# Designing a nanobody against ribosomal protein uL22

The target was uL22, a protein of the large ribosomal subunit. The site considered here spanned helical surface, adjoining loops and a short stretch of strand.

Target sequence: MEAKTAQAVAKYVRTSPRKVRQVIDLIRGKSVADAFAILKFTPVKSAADVAKVLKSAVANAEHNYEMNTADLYVQTCFVDQGPSMKRISPRAQGRADVIKKRMSHITVIVAEKPAKPAAAKKDPKAAAAKADANAGTKEG

Starting nanobody: QVQLQESGGGLVQAGGSLRLSCAVSGIDVSRLNNYWYRQAPGKQRELVAIILAGGLIAYADSAKGRFTISRDNTKNTVYLQMDNLKPEDTAVYYCNANRGYDNYWGQGTQVTVSS

Modelled complex:
Amino acid sequence: MEAKTAQAVAKYVRTSPRKVRQVIDLIRGKSVADAFAILKFTPVKSAADVAKVLKSAVANAEHNYEMNTADLYVQTCFVDQGPSMKRISPRAQGRADVIKKRMSHITVIVAEKPAKPAAAKKDPKAAAAKADANAGTKEG
Amino acid sequence: QVQLQESGGGLVQAGGSLRLSCAVSGIDVSRLNNYWYRQAPGKQRELVAIILAGGLIAYADSAKGRFTISRDNTKNTVYLQMDNLKPEDTAVYYCNANRGYDNYWGQGTQVTVSS
């Protein structure tokens, strides 16, 4: 019944949630291999932050559940706003600008791919996993 | 609702060119991150090129200098121009796009490069 998942969270990442979300959007639903390729291809700072979290989630899957990396995909990923870090930027004597630096909490959850083996599915969306997998057990 | 349809594949001799098209319906292509993947028989699918909603473009090392991804918002279509094709480029090429957790795939178009 339950699909095994593994996750990793990076808290207090010094990149704004909006910048991180742009990268997070690229990897949603991608296989882990595709996600790493996309992150490697994307030349922005936040891609490196997301890639570290993805790597940790994959390591957790391999270490904790002995999952095969080739079978993993990004099931869920999101970014939450963390606390703001205040910076004081002196402008003139007696006055200072307060600049808020947004931080992010990044979560990546990986899971084993839906059962789509050599069945040669033309459309690899996840909908087939719930119907095709006719598990022999009732512990759904 | 959202559909991706690839076209433009076929048989070509080494050194030749093909242009793949991915027609998008049901959503404005400008709002998607678009990808071209390929999968040769017996191999894992690999990413070839990306064009992000914001316009950033990137290529796999094997495609750099030979392939060009582009997007025509008025025709709602993504293209992959493939030049100087090699036999190792033989594969089924898939158009893929996502927005949020919605992940859309085309059916694939066969590209065969004879030596």

Nanobody residues are numbered sequentially, not by an antibody scheme. All structures and binding changes were computed, and none was checked by experiment. Each trial made one or two swaps in the template, meaning the best design so far. The first template had no reliably modelled pose on the target.

## 1. Leu56Trp and Tyr101Trp

Leu56Trp in CDR2 and Tyr101Trp in CDR3 were together predicted to be harmful. Both enlarged a side chain, but neither the template nor the variant docked convincingly, so no contacts could explain the decline. The starting design remained the template.

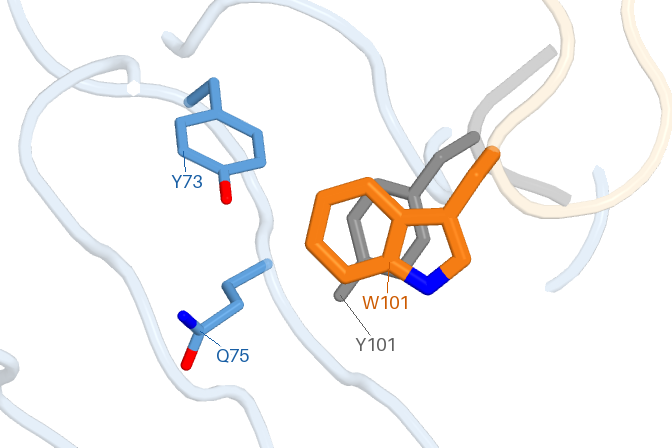
Tyr101Trp near target Tyr73 and Gln75, with the old binder laid onto the new pose, the old side chain gray, the new one orange and target residues blue. Here and below, any dashes link polar atoms that lie close in one sampled model; some don't hold up in repeat predictions, and the text doesn't count them.

## 2. Ala58Gly and Asn103Gln

The pairing of Ala58Gly in CDR2 with Asn103Gln in CDR3 was predicted to be harmful. One swap made the backbone more flexible and the other lengthened an amide side chain. The pose stayed uncertain, neither swap could be blamed individually, and the pair was dropped.

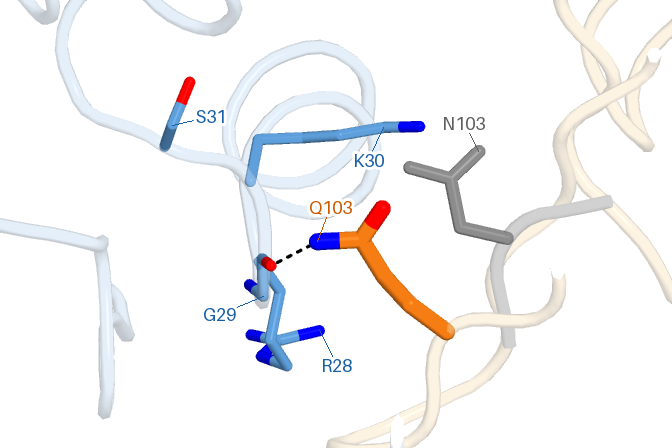
Asn103Gln beside target Arg28, Gly29, Lys30 and Ser31.

## 3. Asp28Ser and Gly54Tyr

Asp28Ser in CDR1, made with Gly54Tyr in CDR2, was predicted to be helpful. A credible pose appeared, in which Tyr54 grazed target Gln22 and Ser28 had no consistent partner. Removing a charge or replacing a flexible glycine may have helped, but such sparse contacts did not settle the cause. Both swaps entered the template.

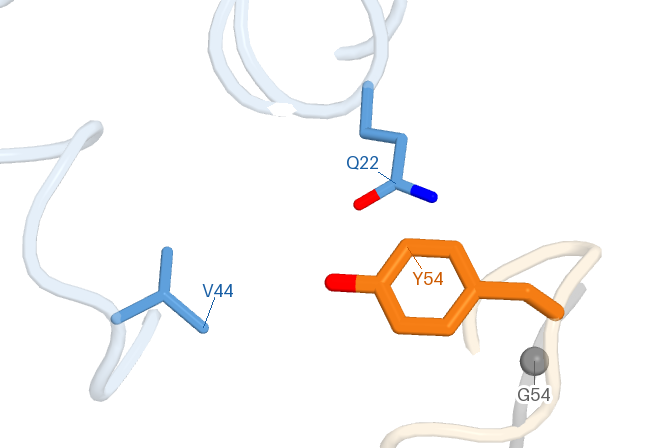
Gly54Tyr with target Gln22 and Val44.

## 4. Asn98Ser

On its own, Asn98Ser in CDR3 was predicted to be harmful. Asn98 had hydrogen-bonded to the backbone of target Asp25 and Leu26 and rested against target Lys30. With serine the pose became unreliable, perhaps because the shorter side chain could not reach that backbone. Asn98 stayed.

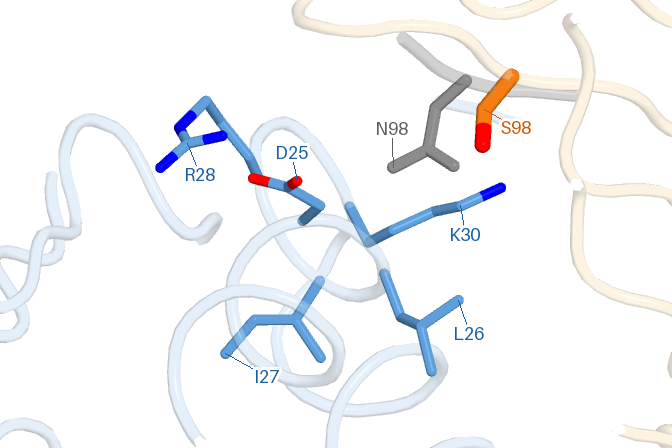
Asn98Ser beside the target stretch from Asp25 to Lys30.

## 5. Ile50Ala and Asn98His

Ile50Ala in CDR2 and Asn98His in CDR3 were jointly predicted to be harmless, though no improvement. Ala50 lay against target Phe41, as isoleucine had. His98 kept the contact with target Lys30 and bonded to the backbone of target Arg28 instead of Asp25 and Leu26, suggesting that another polar side chain with enough reach could serve here.

The pose shifted, and binder Asn33, Tyr35 and Tyr37 lost their packing against target Leu26, Lys30 and Asp34, respectively. The template was unchanged.

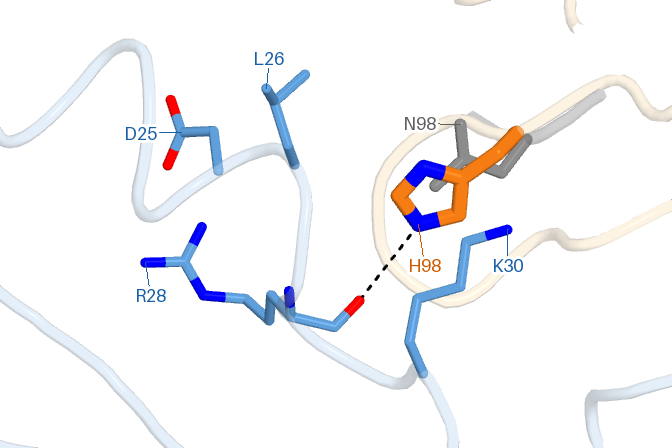
Asn98His with target Asp25, Leu26, Arg28 and Lys30, the old binder laid onto the new pose.

## 6. Asn33Phe and Tyr59Thr

Combining Asn33Phe in CDR1 with Tyr59Thr in CDR2 was predicted to be harmful. Asn33 had sat against target Leu26, while Tyr59 only brushed target Phe41. The variant had no dependable pose and was discarded. A phenyl ring may have been too bulky beside the leucine, although the second swap could also have contributed.

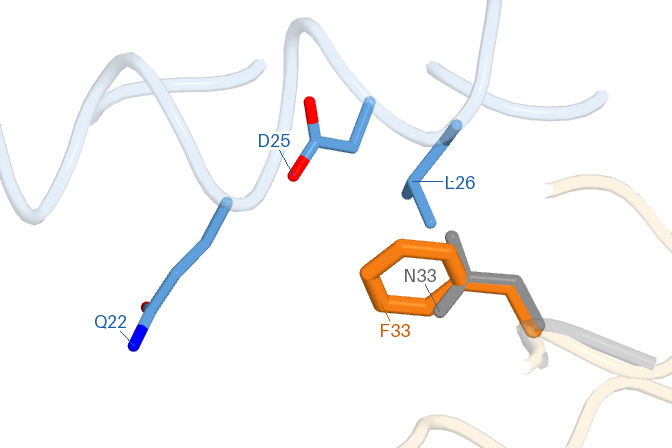
Asn33Phe near target Gln22, Asp25 and Leu26, with the variant laid onto the earlier pose.

## 7. Tyr35Ala and Asn96Met

Tyr35Ala in CDR1 plus Asn96Met in CDR3 was predicted to be very harmful. Tyr35 had packed against target Lys30 and Ile38, and Asn96 had hydrogen-bonded to the same lysine. Alanine removed the ring and methionine removed the amide, so the loss of a convincing pose plausibly reflected a double loss around Lys30. Neither swap was kept.

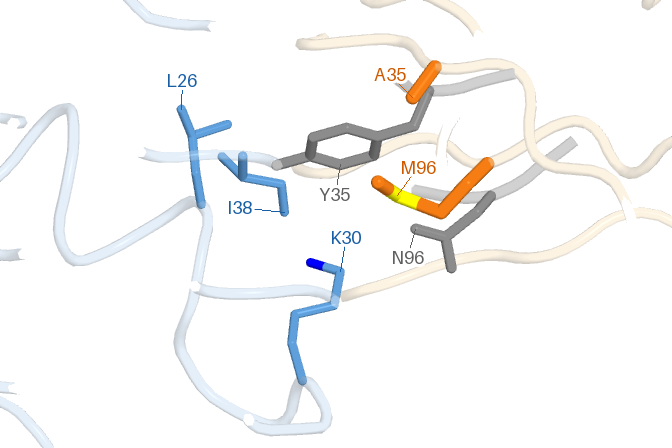
Tyr35Ala and Asn96Met with target Leu26, Lys30 and Ile38.

## 8. Tyr54Thr and Asn103Tyr

Together, Tyr54Thr in CDR2 and Asn103Tyr in CDR3 were predicted to be strongly harmful. The old contacts had been light, Tyr54 with target Gln22 and Asn103 with target Gly29 and Lys30, and hardly explained why the pose became so uncertain. A rigid ring may have fitted poorly against the target loop, or Tyr54 may have mattered more than it appeared to. The template stood.

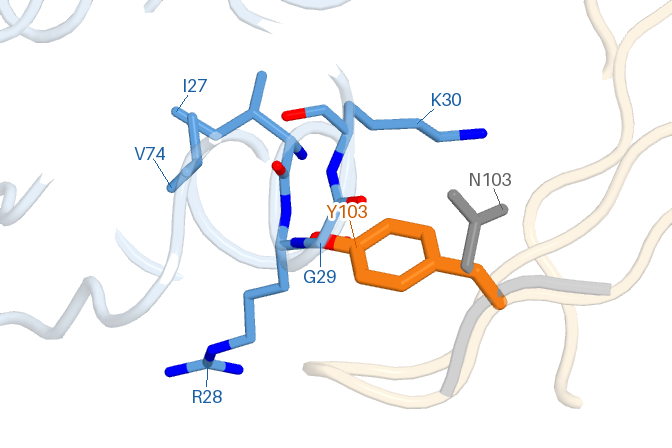
Asn103Tyr near target Arg28, Gly29, Lys30 and Val74, with the variant laid onto the earlier pose.

## 9. Tyr54Asn and Asn98Asp

The combination of Tyr54Asn in CDR2 and Asn98Asp in CDR3 was predicted to be very harmful. No reliable pose remained. Aspartate resembles asparagine in shape but cannot normally donate a hydrogen bond, so it probably suited the backbone carbonyls of target Asp25 and Leu26 poorly. The ring that touched target Gln22 was removed too, leaving the cause unresolved. Both swaps were rejected.

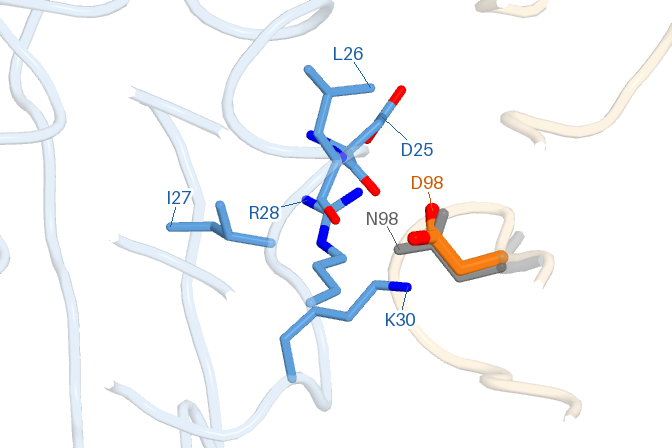
Asn98Asp beside target Asp25, Leu26 and Lys30, with the variant laid onto the earlier pose.

## 10. Asn33Val and Tyr59Leu

Asn33Val in CDR1, alongside Tyr59Leu in CDR2, was predicted to be harmful. These aliphatic side chains replaced residues that had touched target Leu26 and Phe41, respectively, yet the variant could not be placed with confidence and was set aside. Since valine is small, bulk alone seemed an incomplete explanation for trial 6. Both variants had lost the Asn33 amide, but both had also altered Tyr59.

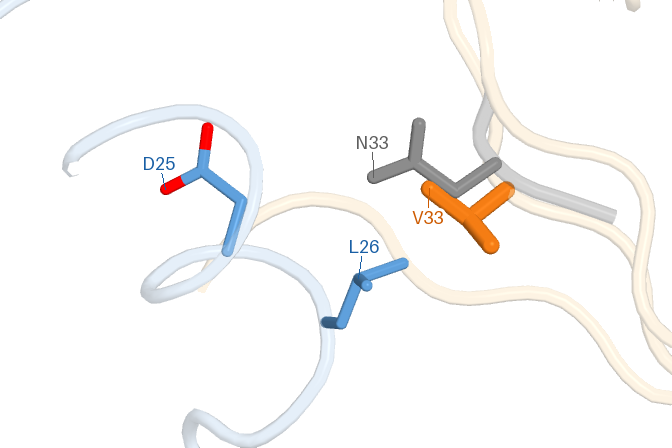
Asn33Val with target Asp25 and Leu26.

## 11. Tyr59Met

Tyr59Met in CDR2 was predicted to be harmless, leaving binding about the same. The faint contact with target Phe41 disappeared, and methionine found no regular partner. The ring therefore looked dispensable, which pointed toward position 33 in trials 6 and 10 without proving the case. With nothing gained, the template kept Tyr59.

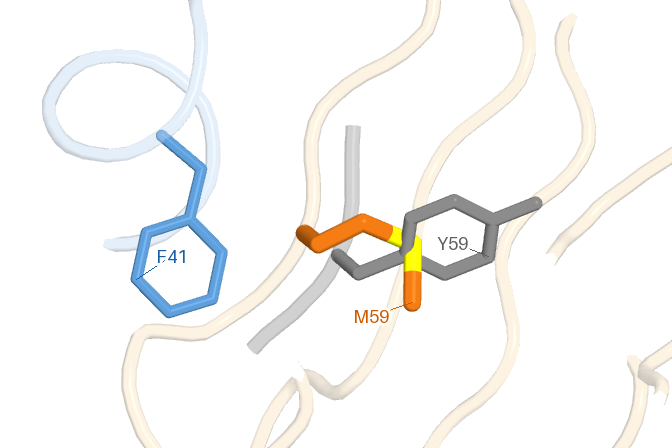
Tyr59Met near target Phe41.

## 12. Leu52Ser and Asp102Asn

Leu52Ser in CDR2 and Asp102Asn in CDR3 were predicted to be very helpful as a pair. Leu52 had pressed against target Leu26, which serine only skimmed, and position 102 had no lasting contact before or after.

The pose shifted. Binder Asn33 gained a hydrogen bond to the backbone of target Asp25, binder Ile50 moved from target Phe41 to Ile38, and binder Leu56 left target Pro43. The smaller residue may have let the nanobody seat better, though the lost negative charge could also have mattered. Both swaps joined the template.

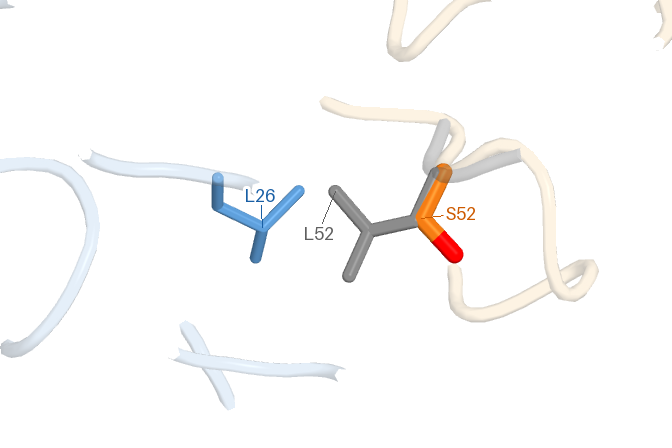
Leu52Ser with target Leu26, the old binder laid onto the new pose.

## 13. Gly100Phe

Gly100Phe in CDR3 was predicted to be harmless but brought no gain. Like glycine, phenylalanine made only glancing contact with target Arg28. Neighbouring Tyr101 lost its hydrogen bonds to target Arg28 and the Cys77 backbone, along with its packing on target Gln75. The contacts did not explain why this cost so little. Gly100 was retained.

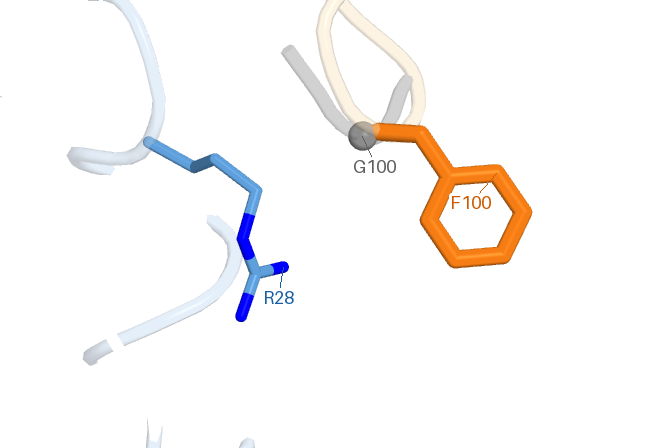
Gly100Phe beside target Arg28.

## 14. Asn103Gln

Made alone, Asn103Gln in CDR3 was predicted to be helpful. Asparagine had simply leaned on target Lys30. Glutamine kept that packing and added hydrogen bonds to the lysine and to the backbone of target Arg28, probably because its extra methylene brought the amide within reach. As the pose adjusted, binder Asp61 met target Phe41, binder Leu47 left that ring, and binder Asn98 lost its packing on target Lys30.

The swap entered the template. Its different showing in trial 2 may have reflected the accompanying Ala58Gly or that earlier template's unsettled pose.

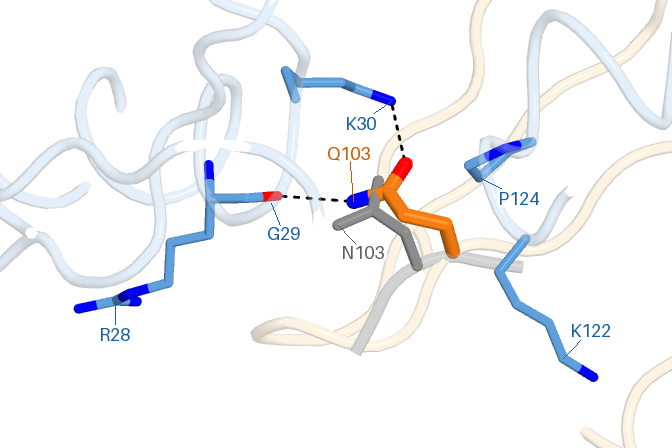
Asn103Gln with target Arg28, Gly29, Lys30, Lys122 and Pro124.

## 15. Asn98Phe

The CDR3 swap Asn98Phe was predicted to be harmful. It traded a hydrogen bond to the backbone of target Asp25 for packing against target Gly29 and Lys30. In the shifted pose, binder Tyr35 came off target Leu26, while binder Tyr101 and Gln103 lost their bonds to the backbone of target Cys77 and Arg28, respectively. Nonpolar bulk apparently could not replace a polar anchor, and Asn98 stayed.

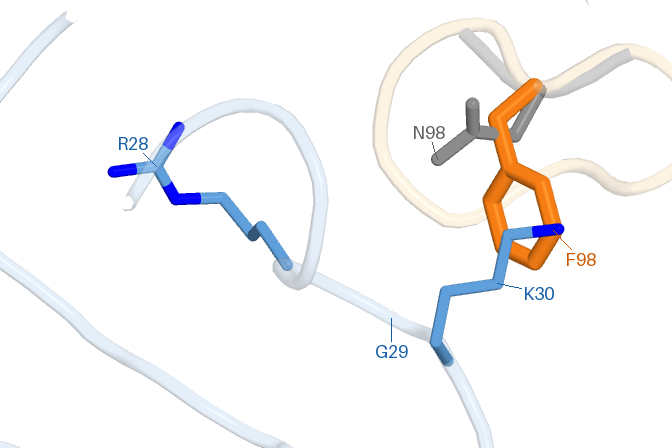
Asn98Phe near target Arg28, Gly29 and Lys30, with the old binder laid onto the new pose.

## The resulting design

The best design was the template from trial 14, carrying Asp28Ser, Leu52Ser, Gly54Tyr, Asp102Asn and Asn103Gln. It was predicted to bind far better than the start, with a confidently modelled interface.

Final nanobody: QVQLQESGGGLVQAGGSLRLSCAVSGISVSRLNNYWYRQAPGKQRELVAIISAYGLIAYADSAKGRFTISRDNTKNTVYLQMDNLKPEDTAVYYCNANRGYNQYWGQGTQVTVSS

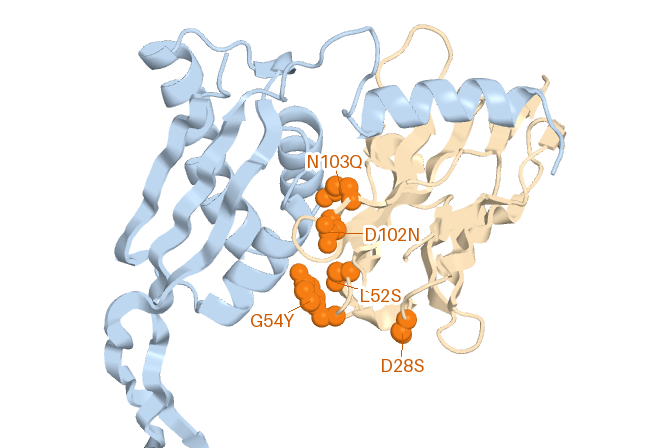
The whole final complex, with the target pale blue, the binder pale orange and side chains that differ from the start as orange spheres.

## What the predictions favored

Along the target stretch from Asp25 to Lys30, the predictions favored neutral hydrogen-bonding side chains of suitable length. Binder Asn33 and Asn98 bonded to the Asp25 backbone, Asn96 to Lys30, and Gln103 to both Lys30 and the Arg28 backbone. Single swaps supported this reading at positions 98 and 103, while the evidence at 33 and 96 came from pairs.

Tyrosines combined packing with polar contacts. Binder Tyr35 covered target Leu26, Lys30 and Ile38 and bonded to the Leu26 backbone. Binder Tyr101 linked target Arg28 to the Gln75–Cys77 strand, although those contacts were lost at little cost in trial 13. Binder Tyr54 rested on target Gln22.

Beside these, binder Leu47 and Ile50 supplied aliphatic packing on target Ile38, and binder Leu56 met target Thr42. Framework residues also contributed, with Arg45 forming a salt bridge to target Asp34, Tyr37 packing against that aspartate, and Ala60 and Asp61 lying on target Phe41.

Small Ser52 and neutral Asn102 were favored as a pair, and extra bulk at 100 added nothing. The predictions argued against serine or phenylalanine at 98. From paired swaps only, they also cautioned against aspartate at 98, nonpolar residues at 33 or 96, tyrosine at 103, and removing the rings at 35 or 54.